# Nanobody design review: a TfoX/Sxy family protein

Target, a TfoX/Sxy family protein from Alphaproteobacteria: MNRTDRPIAELKNMGPKTSVWLAEIGIHTERDLRQRGIIDAYIEVKARNPRIVNLMMLWALQGALMDINCLHLPDEIKAALKQDLINHT

Starting nanobody, numbered sequentially along the chain: QVQLQESGGGLVQAGGSLRLSCTTSGFTSVLYVISWFRQAPGEEREFVGAILSIGGSTDYADSVKGRFTISRDNAKNTFYLQMNSLKTEDTAVYYCAKSNDFTARREPDLYQYWGQGTQVTVSS

Computed backbone of the complex, before any changes:
Amino acid sequence: MNRTDRPIAELKNMGPKTSVWLAEIGIHTERDLRQRGIIDAYIEVKARNPRIVNLMMLWALQGALMDINCLHLPDEIKAALKQDLINHT
Amino acid sequence: QVQLQESGGGLVQAGGSLRLSCTTSGFTSVLYVISWFRQAPGEEREFVGAILSIGGSTDYADSVKGRFTISRDNAKNTFYLQMNSLKTEDTAVYYCAKSNDFTARREPDLYQYWGQGTQVTVSS
């Protein structure tokens, strides 16, 4: 309950810029992010900011849901996320 | 389209065993969780157990630990719930569900896809 109601800015790996990007696509809370899904969120944020947004944003989103520093995201998870992006096309 | 269908429910005597199947199709995600929930008449839906799509890590409700085991067969696109040492309290409709957020384990409102359920009745 409480962990899914947090504003995006309170999640690990999230800062002012990423919070603004997510807000622009209607994601204001952890619950919004979890319900939308991070693949869809990444695709939409990337589409709005294609020169700035890269895969580090995807790592940040997944790390936020896992409450871990995205620099420590396991390689197996990163590989799965890349495949999910491919499958989404 | 993502689909899940439960099967294998039925009537079983207390102390007996039953294996439920969750046949899946249309999955395009690699990172997800499959969970079993159950609902007895007049009760809220209760978490039973979960299995992650990668690594195969499992989690179980305390009420079923040591008696229930979740497994998968990728060749058949099927997840299983093996239920041993069944008790009358295990009587419920059992559902399998999928979430693309593998951290959703016990929270049913974070599961986007649900089967229609299979009835398990444990008689004394």

All structures and binding effects described here are inferred by computation, not observed in experiments.

## CDR2 and the target's Glu76

In trial 1, I54Y is likely to be neutral for binding relative to the starting design, which remains the parent, the best design so far. The binder's Ile54 rests against target Glu76. Tyrosine keeps that contact and also reaches target Ile77, but neither this nor the new contacts elsewhere bring a clear advantage.

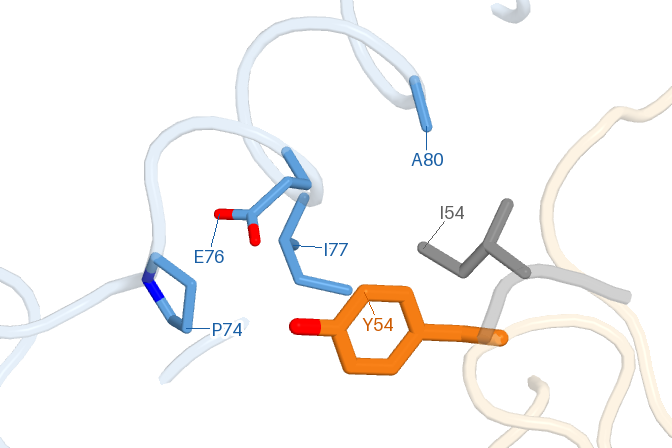
I54Y, with the old side chain in gray, the new one in orange, and target Pro74, Glu76, Ile77 and Ala80 in blue. These views use one predicted model apiece and draw its polar contacts as dashes; a bond that most other predictions lack is treated as absent in the text.

## CDR3 from the target's Met66 to its Gln35

As a result of F102T in trial 2, predicted affinity falls sharply. The binder's Phe102 lies against target Met66, whereas threonine hydrogen-bonds to target Gln62 and leaves the methionine to binder Thr103. A small polar side chain probably cannot replace the nonpolar surface that the ring buries.

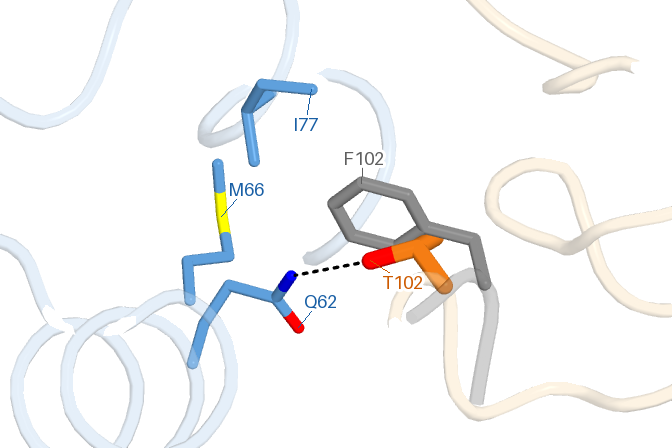
F102T beside target Gln62, Met66 and Ile77.

If T103V is made, as in trial 3, binding is likely to be better. The binder's Thr103 hydrogen-bonds to target Arg34, while valine, similar in shape but without a hydroxyl, settles against target Met66. Binder Leu31 and Phe102 also gain contacts with target Ala80 and Ile77, respectively. Improved nonpolar packing seems to outweigh both the lost bond and a new close approach of two positive charges, binder Arg105 and target Arg34. T103V is carried forward.

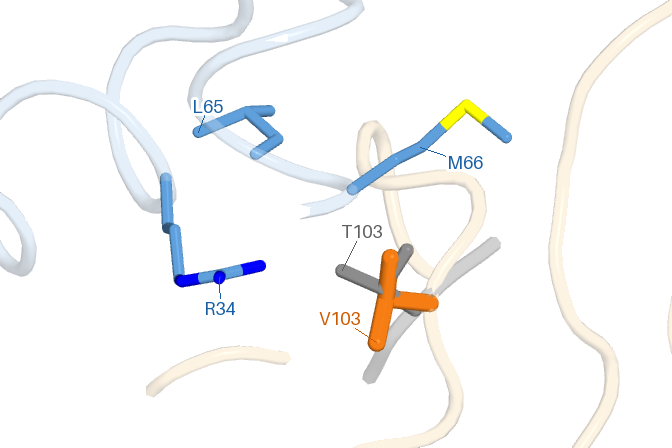
T103V among target Arg34, Leu65 and Met66.

In trial 4, Q112A is likely to be highly detrimental to binding relative to the new parent. The binder's Gln112 hydrogen-bonds to the backbone of target Gln35, and alanine makes no lasting contact. That bond may fasten the end of CDR3 to the target.

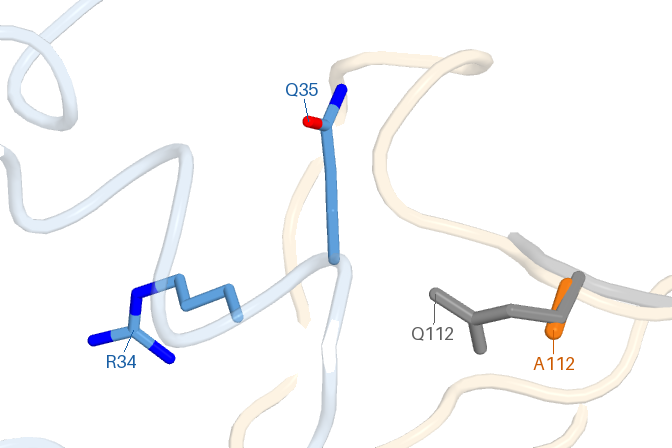
Q112A near target Arg34 and Gln35.

## CDR1 at the target's Ala80 and Gln83

With V30I in trial 5, predicted affinity holds, and the parent keeps Val30. Both side chains sit against target Ala80 and Gln83, and the binder backbone hydrogen-bonds to target Asp84 either way. The extra carbon apparently finds nothing more to grip.

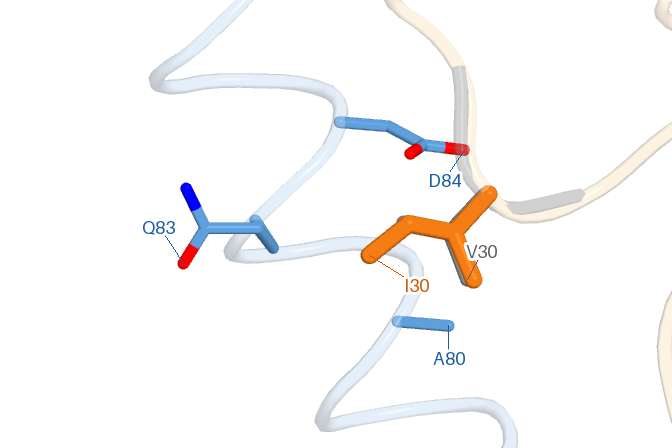
V30I against target Ala80, Gln83 and Asp84.

## CDR3 at the target's Arg34 and Gln35

If D101T is made in trial 6, binding is likely to be much poorer. The binder's Asp101 lies against target Arg34 and forms a salt bridge with it. Threonine keeps the packing and reaches target Leu65, and binder Val103 gains contact with both target residues, but the salt bridge is gone. With binder Arg105 close to target Arg34, this parent may need the negative charge to offset their repulsion.

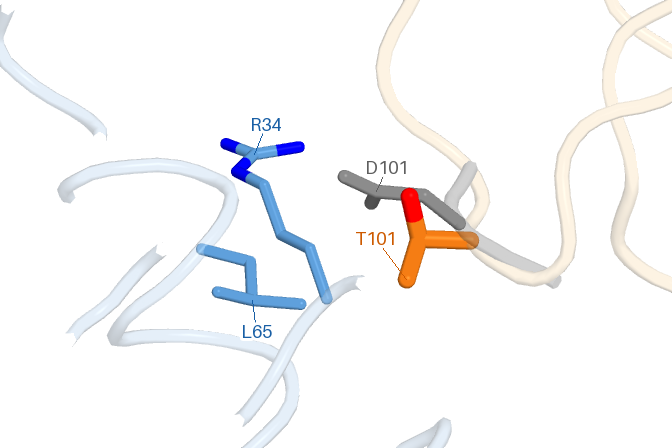
D101T beside target Arg34 and Leu65.

In trial 7, L110Q is likely to harm binding severely compared with the parent. The binder's Leu110 covers target Arg34 and Gln35, while glutamine only grazes the arginine, and binder Gln112 loses its bond to the target backbone. Although these target residues have polar tips, their hydrocarbon stems plausibly prefer a nonpolar partner.

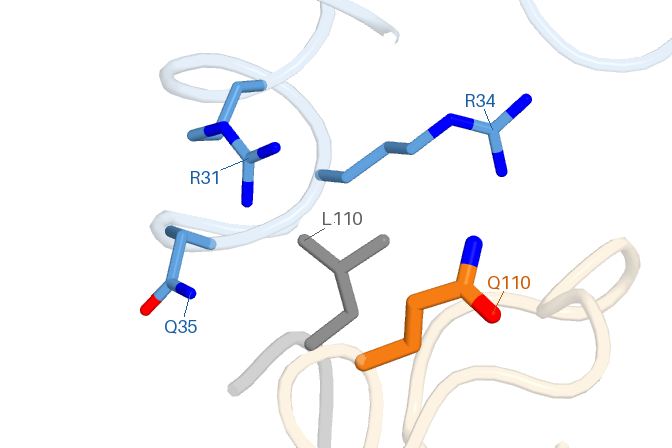
L110Q near target Arg31, Arg34 and Gln35.

As a result of L110K in trial 8, computed affinity drops steeply. The variant cannot be placed reliably on the target, so what replaces the leucine's packing is unknown. A positive charge near target Arg31 and Arg34 is a plausible liability.

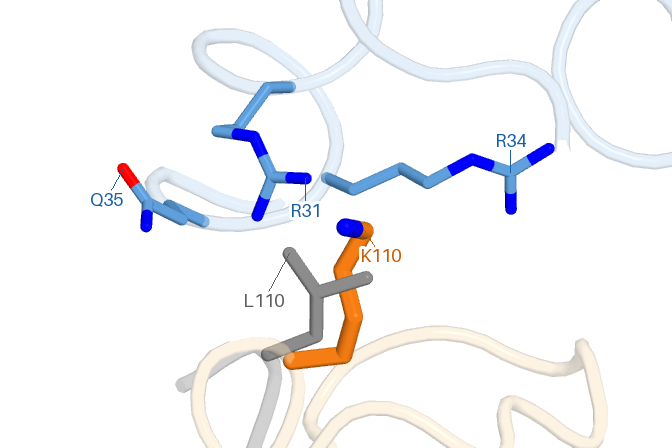
The L110K variant laid onto the parent's pose, with target Arg31, Arg34 and Gln35.

If L110A is made in trial 9, binding is likely to be far weaker. Alanine keeps no stable contact with the target. Binder Gln112 again loses its hydrogen bond and binder Val30 leaves target Gln83, while a salt bridge appears between binder Arg105 and target Glu30. Together, the substitutions at position 110 suggest that it needs both bulk and nonpolar character.

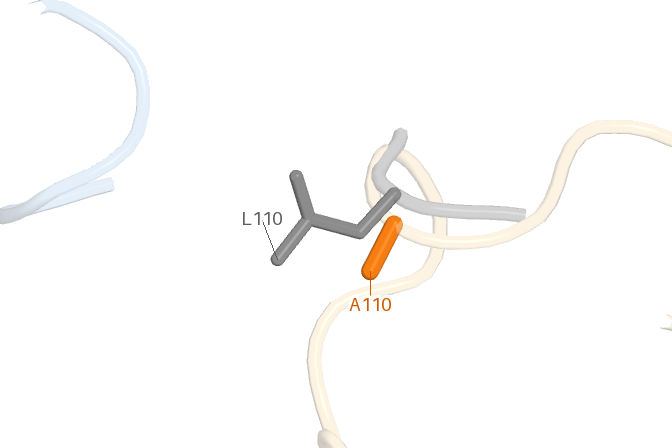
L110A, with the parent binder laid onto the variant's pose and no target residue near enough to draw.

## CDR1 and CDR2 along the target's Glu76 to Asp84 helix

In trial 10, L31V is likely to be strongly detrimental relative to the parent. The binder's Leu31, in CDR1, nestles among target Ile77, Ala80 and Leu81, with its backbone hydrogen-bonded to target Asp84. Valine preserves most of this and also leans on the aspartate, but it no longer reaches Ile77. It seems too short to fill this hydrophobic patch.

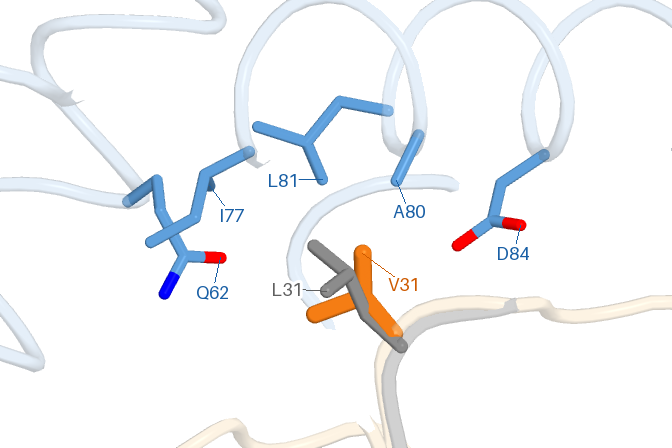
L31V among target Gln62, Ile77, Ala80, Leu81 and Asp84.

As a result of L31K in trial 11, predicted affinity decreases greatly. No dependable model of the complex emerges, so the lysine's contacts are uncertain. Burying a charge among the leucine's nonpolar partners would probably be costly.

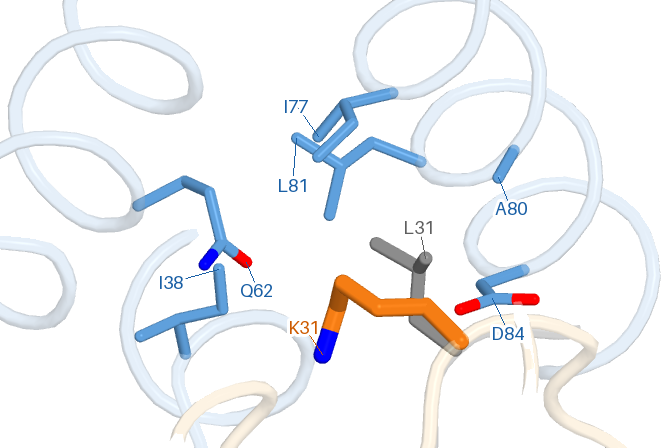
L31K with target Ile38, Gln62, Ile77, Ala80, Leu81 and Asp84.

If L31F is made in trial 12, binding is expected to be much poorer. This variant also lacks a trustworthy bound arrangement. Phenylalanine is nonpolar but broader and more rigid than leucine, which suggests that the patch selects for shape as well as hydrophobicity.

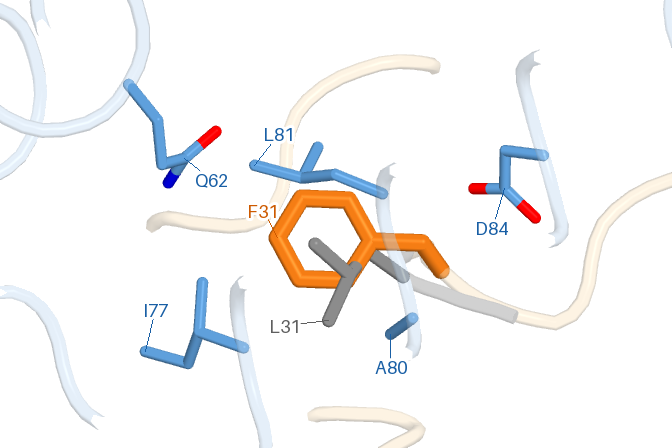
L31F with target Gln62, Ile77, Ala80, Leu81 and Asp84.

In trial 13, I54W is likely to weaken binding greatly relative to the parent. Where the binder's Ile54 rests on target Glu76, tryptophan only brushes it. Since tyrosine is tolerated here, the difficulty may be the size or shape of the fused rings, not aromatic character itself.

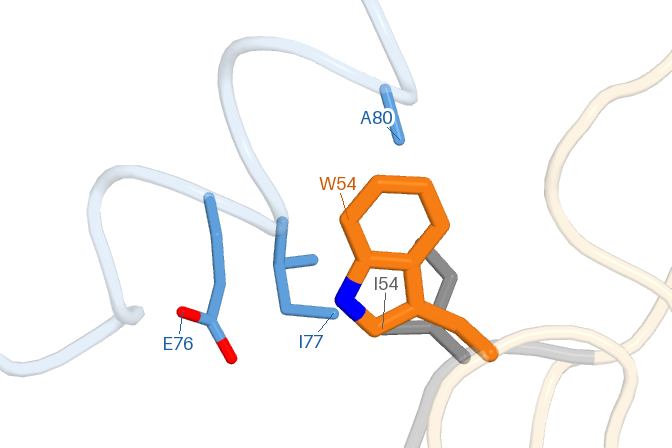
I54W near target Glu76, Ile77 and Ala80.

With V30R in trial 14, modelled affinity falls a long way. Arginine retains the backbone bond to target Asp84 and the contact with target Gln83, but gives up target Ala80. Valine and isoleucine both cover that alanine, so a compact, branched hydrophobe appears to suit the site better than a long charged chain.

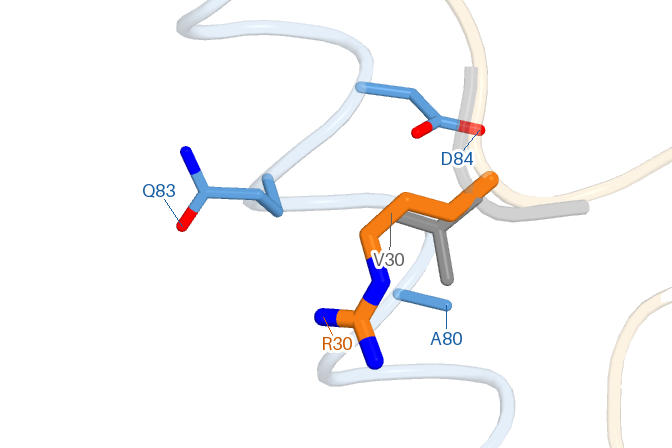
V30R beside target Ala80, Gln83 and Asp84.

## CDR3 around the target's Arg31 and Arg34

If R105Q is made in trial 15, binding is likely to improve. The binder's Arg105 holds a positive charge close to target Arg34, whereas neutral glutamine lies against that residue. Binder Glu107 also gains a salt bridge with target Arg31. Relief of repulsion is the simplest explanation, perhaps helped by the new ion pair. R105Q joins T103V in the parent.

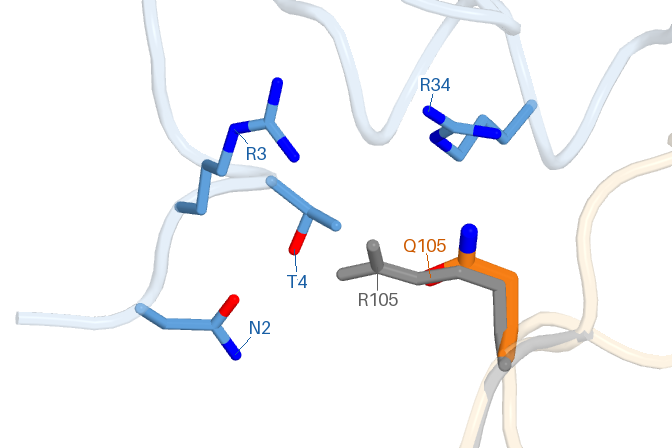
R105Q with target Asn2, Arg3, Thr4 and Arg34.

In trial 16, D101E is likely to be neutral for binding, and the parent keeps Asp101. Glutamate still touches target Arg34, but trades the salt bridge for contact with target Gly37 and a hydrogen bond to the backbone of target Ile38.

Elsewhere, binder Ile54 reaches target Ile77 and binder Phe102 engages target Gln62. Binder Val103 and Gln105 lose their packing against target Met66 and Arg34, respectively, and the backbone of binder Asp109 loses its bond to target Gln35. These gains and losses seem to cancel.

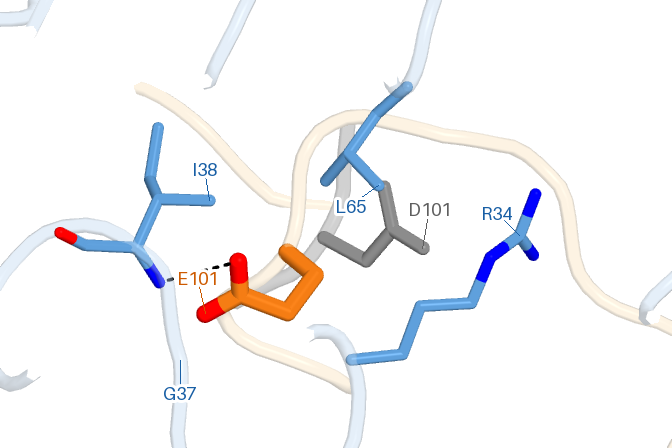
D101E among target Arg34, Gly37, Ile38 and Leu65.

As a result of D109Y in trial 17, predicted affinity decreases. The binder's Asp109 forms a salt bridge with target Arg31 and bonds through its backbone to target Gln35. Tyrosine instead lies against that arginine and hydrogen-bonds to target Thr4, while binder Glu107 loses its salt bridge and binder Gln112 its hydrogen bond. The ring's contacts probably do not repay the damage to this polar network.

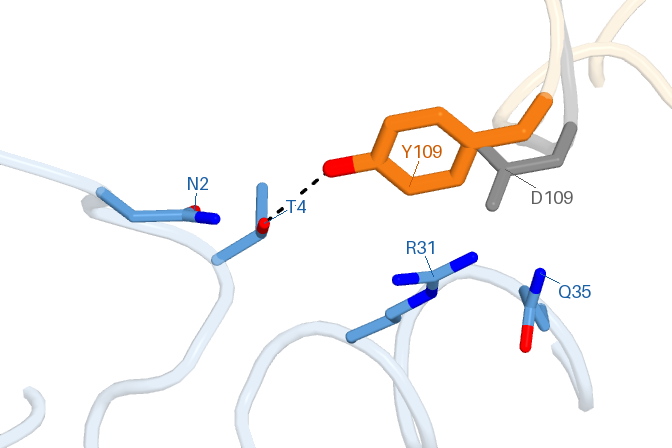
D109Y with target Asn2, Thr4, Arg31 and Gln35.

If D101T is made on the current parent, in trial 18, binding is likely to be better, and the substitution is kept. Threonine stays against target Arg34 and exchanges the salt bridge for a hydrogen bond to that residue's backbone. Binder Phe102 gains packing and a backbone hydrogen bond with target Gln62, and binder Val103 moves against target Arg34. Both leave target Met66, and binder Gln105 stops packing against the arginine.

The same substitution fares far worse in trial 6, and the two parents differ only by R105Q. A reasonable inference is that, once binder Arg105 is gone, position 101 no longer needs to supply a countercharge.

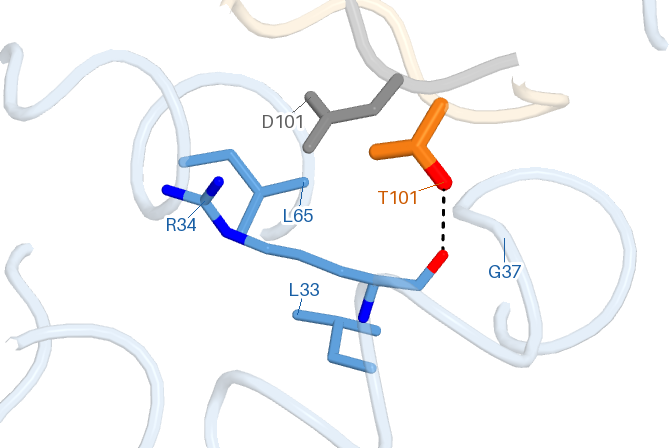
D101T with target Leu33, Arg34, Gly37 and Leu65.

## The whole interface

The best design carries D101T, T103V and R105Q. It is predicted to bind far better than the starting nanobody, and its interface is modelled with confidence.

Final sequence: QVQLQESGGGLVQAGGSLRLSCTTSGFTSVLYVISWFRQAPGEEREFVGAILSIGGSTDYADSVKGRFTISRDNAKNTFYLQMNSLKTEDTAVYYCAKSNTFVAQREPDLYQYWGQGTQVTVSS

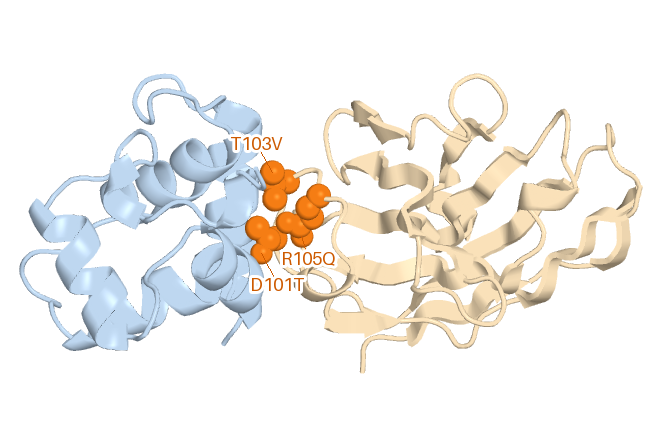
The final complex, with the target in pale blue, the binder in pale orange, and the side chains changed from the start as orange spheres.

Along the target helix bearing Ile77, Ala80 and Leu81, the predictions favor closely fitted aliphatic side chains: leucine at binder position 31 and valine or isoleucine at 30. The CDR1 backbone adds hydrogen bonds to target Asp84 and Asn87. Binder position 54 accepts isoleucine or tyrosine. The changes to avoid are positive charge at 30 or 31, a shorter or aromatic residue at 31, and tryptophan at 54.

In CDR3, they favor Phe102 against target Gln62 and Ile77, Val103 against target Arg34 and Leu65, and Leu110 across target Arg34 and Gln35. Polar contacts accompany this packing: binder Glu107 and Asp109 pair with target Arg31, and binder Gln112 holds the backbone of target Gln35. Shrinking the binder's side chain at 102, 110 or 112 carries a large predicted cost, as does making 110 polar or charged. Tyrosine in place of the acid at 109 carries a smaller one.

Around target Arg34, the predictions favor neutral hydrogen-bonding partners, with glutamine at binder position 105 and threonine at 101. Arginine at 105 is best replaced first, because threonine at 101 is predicted to help only after that change.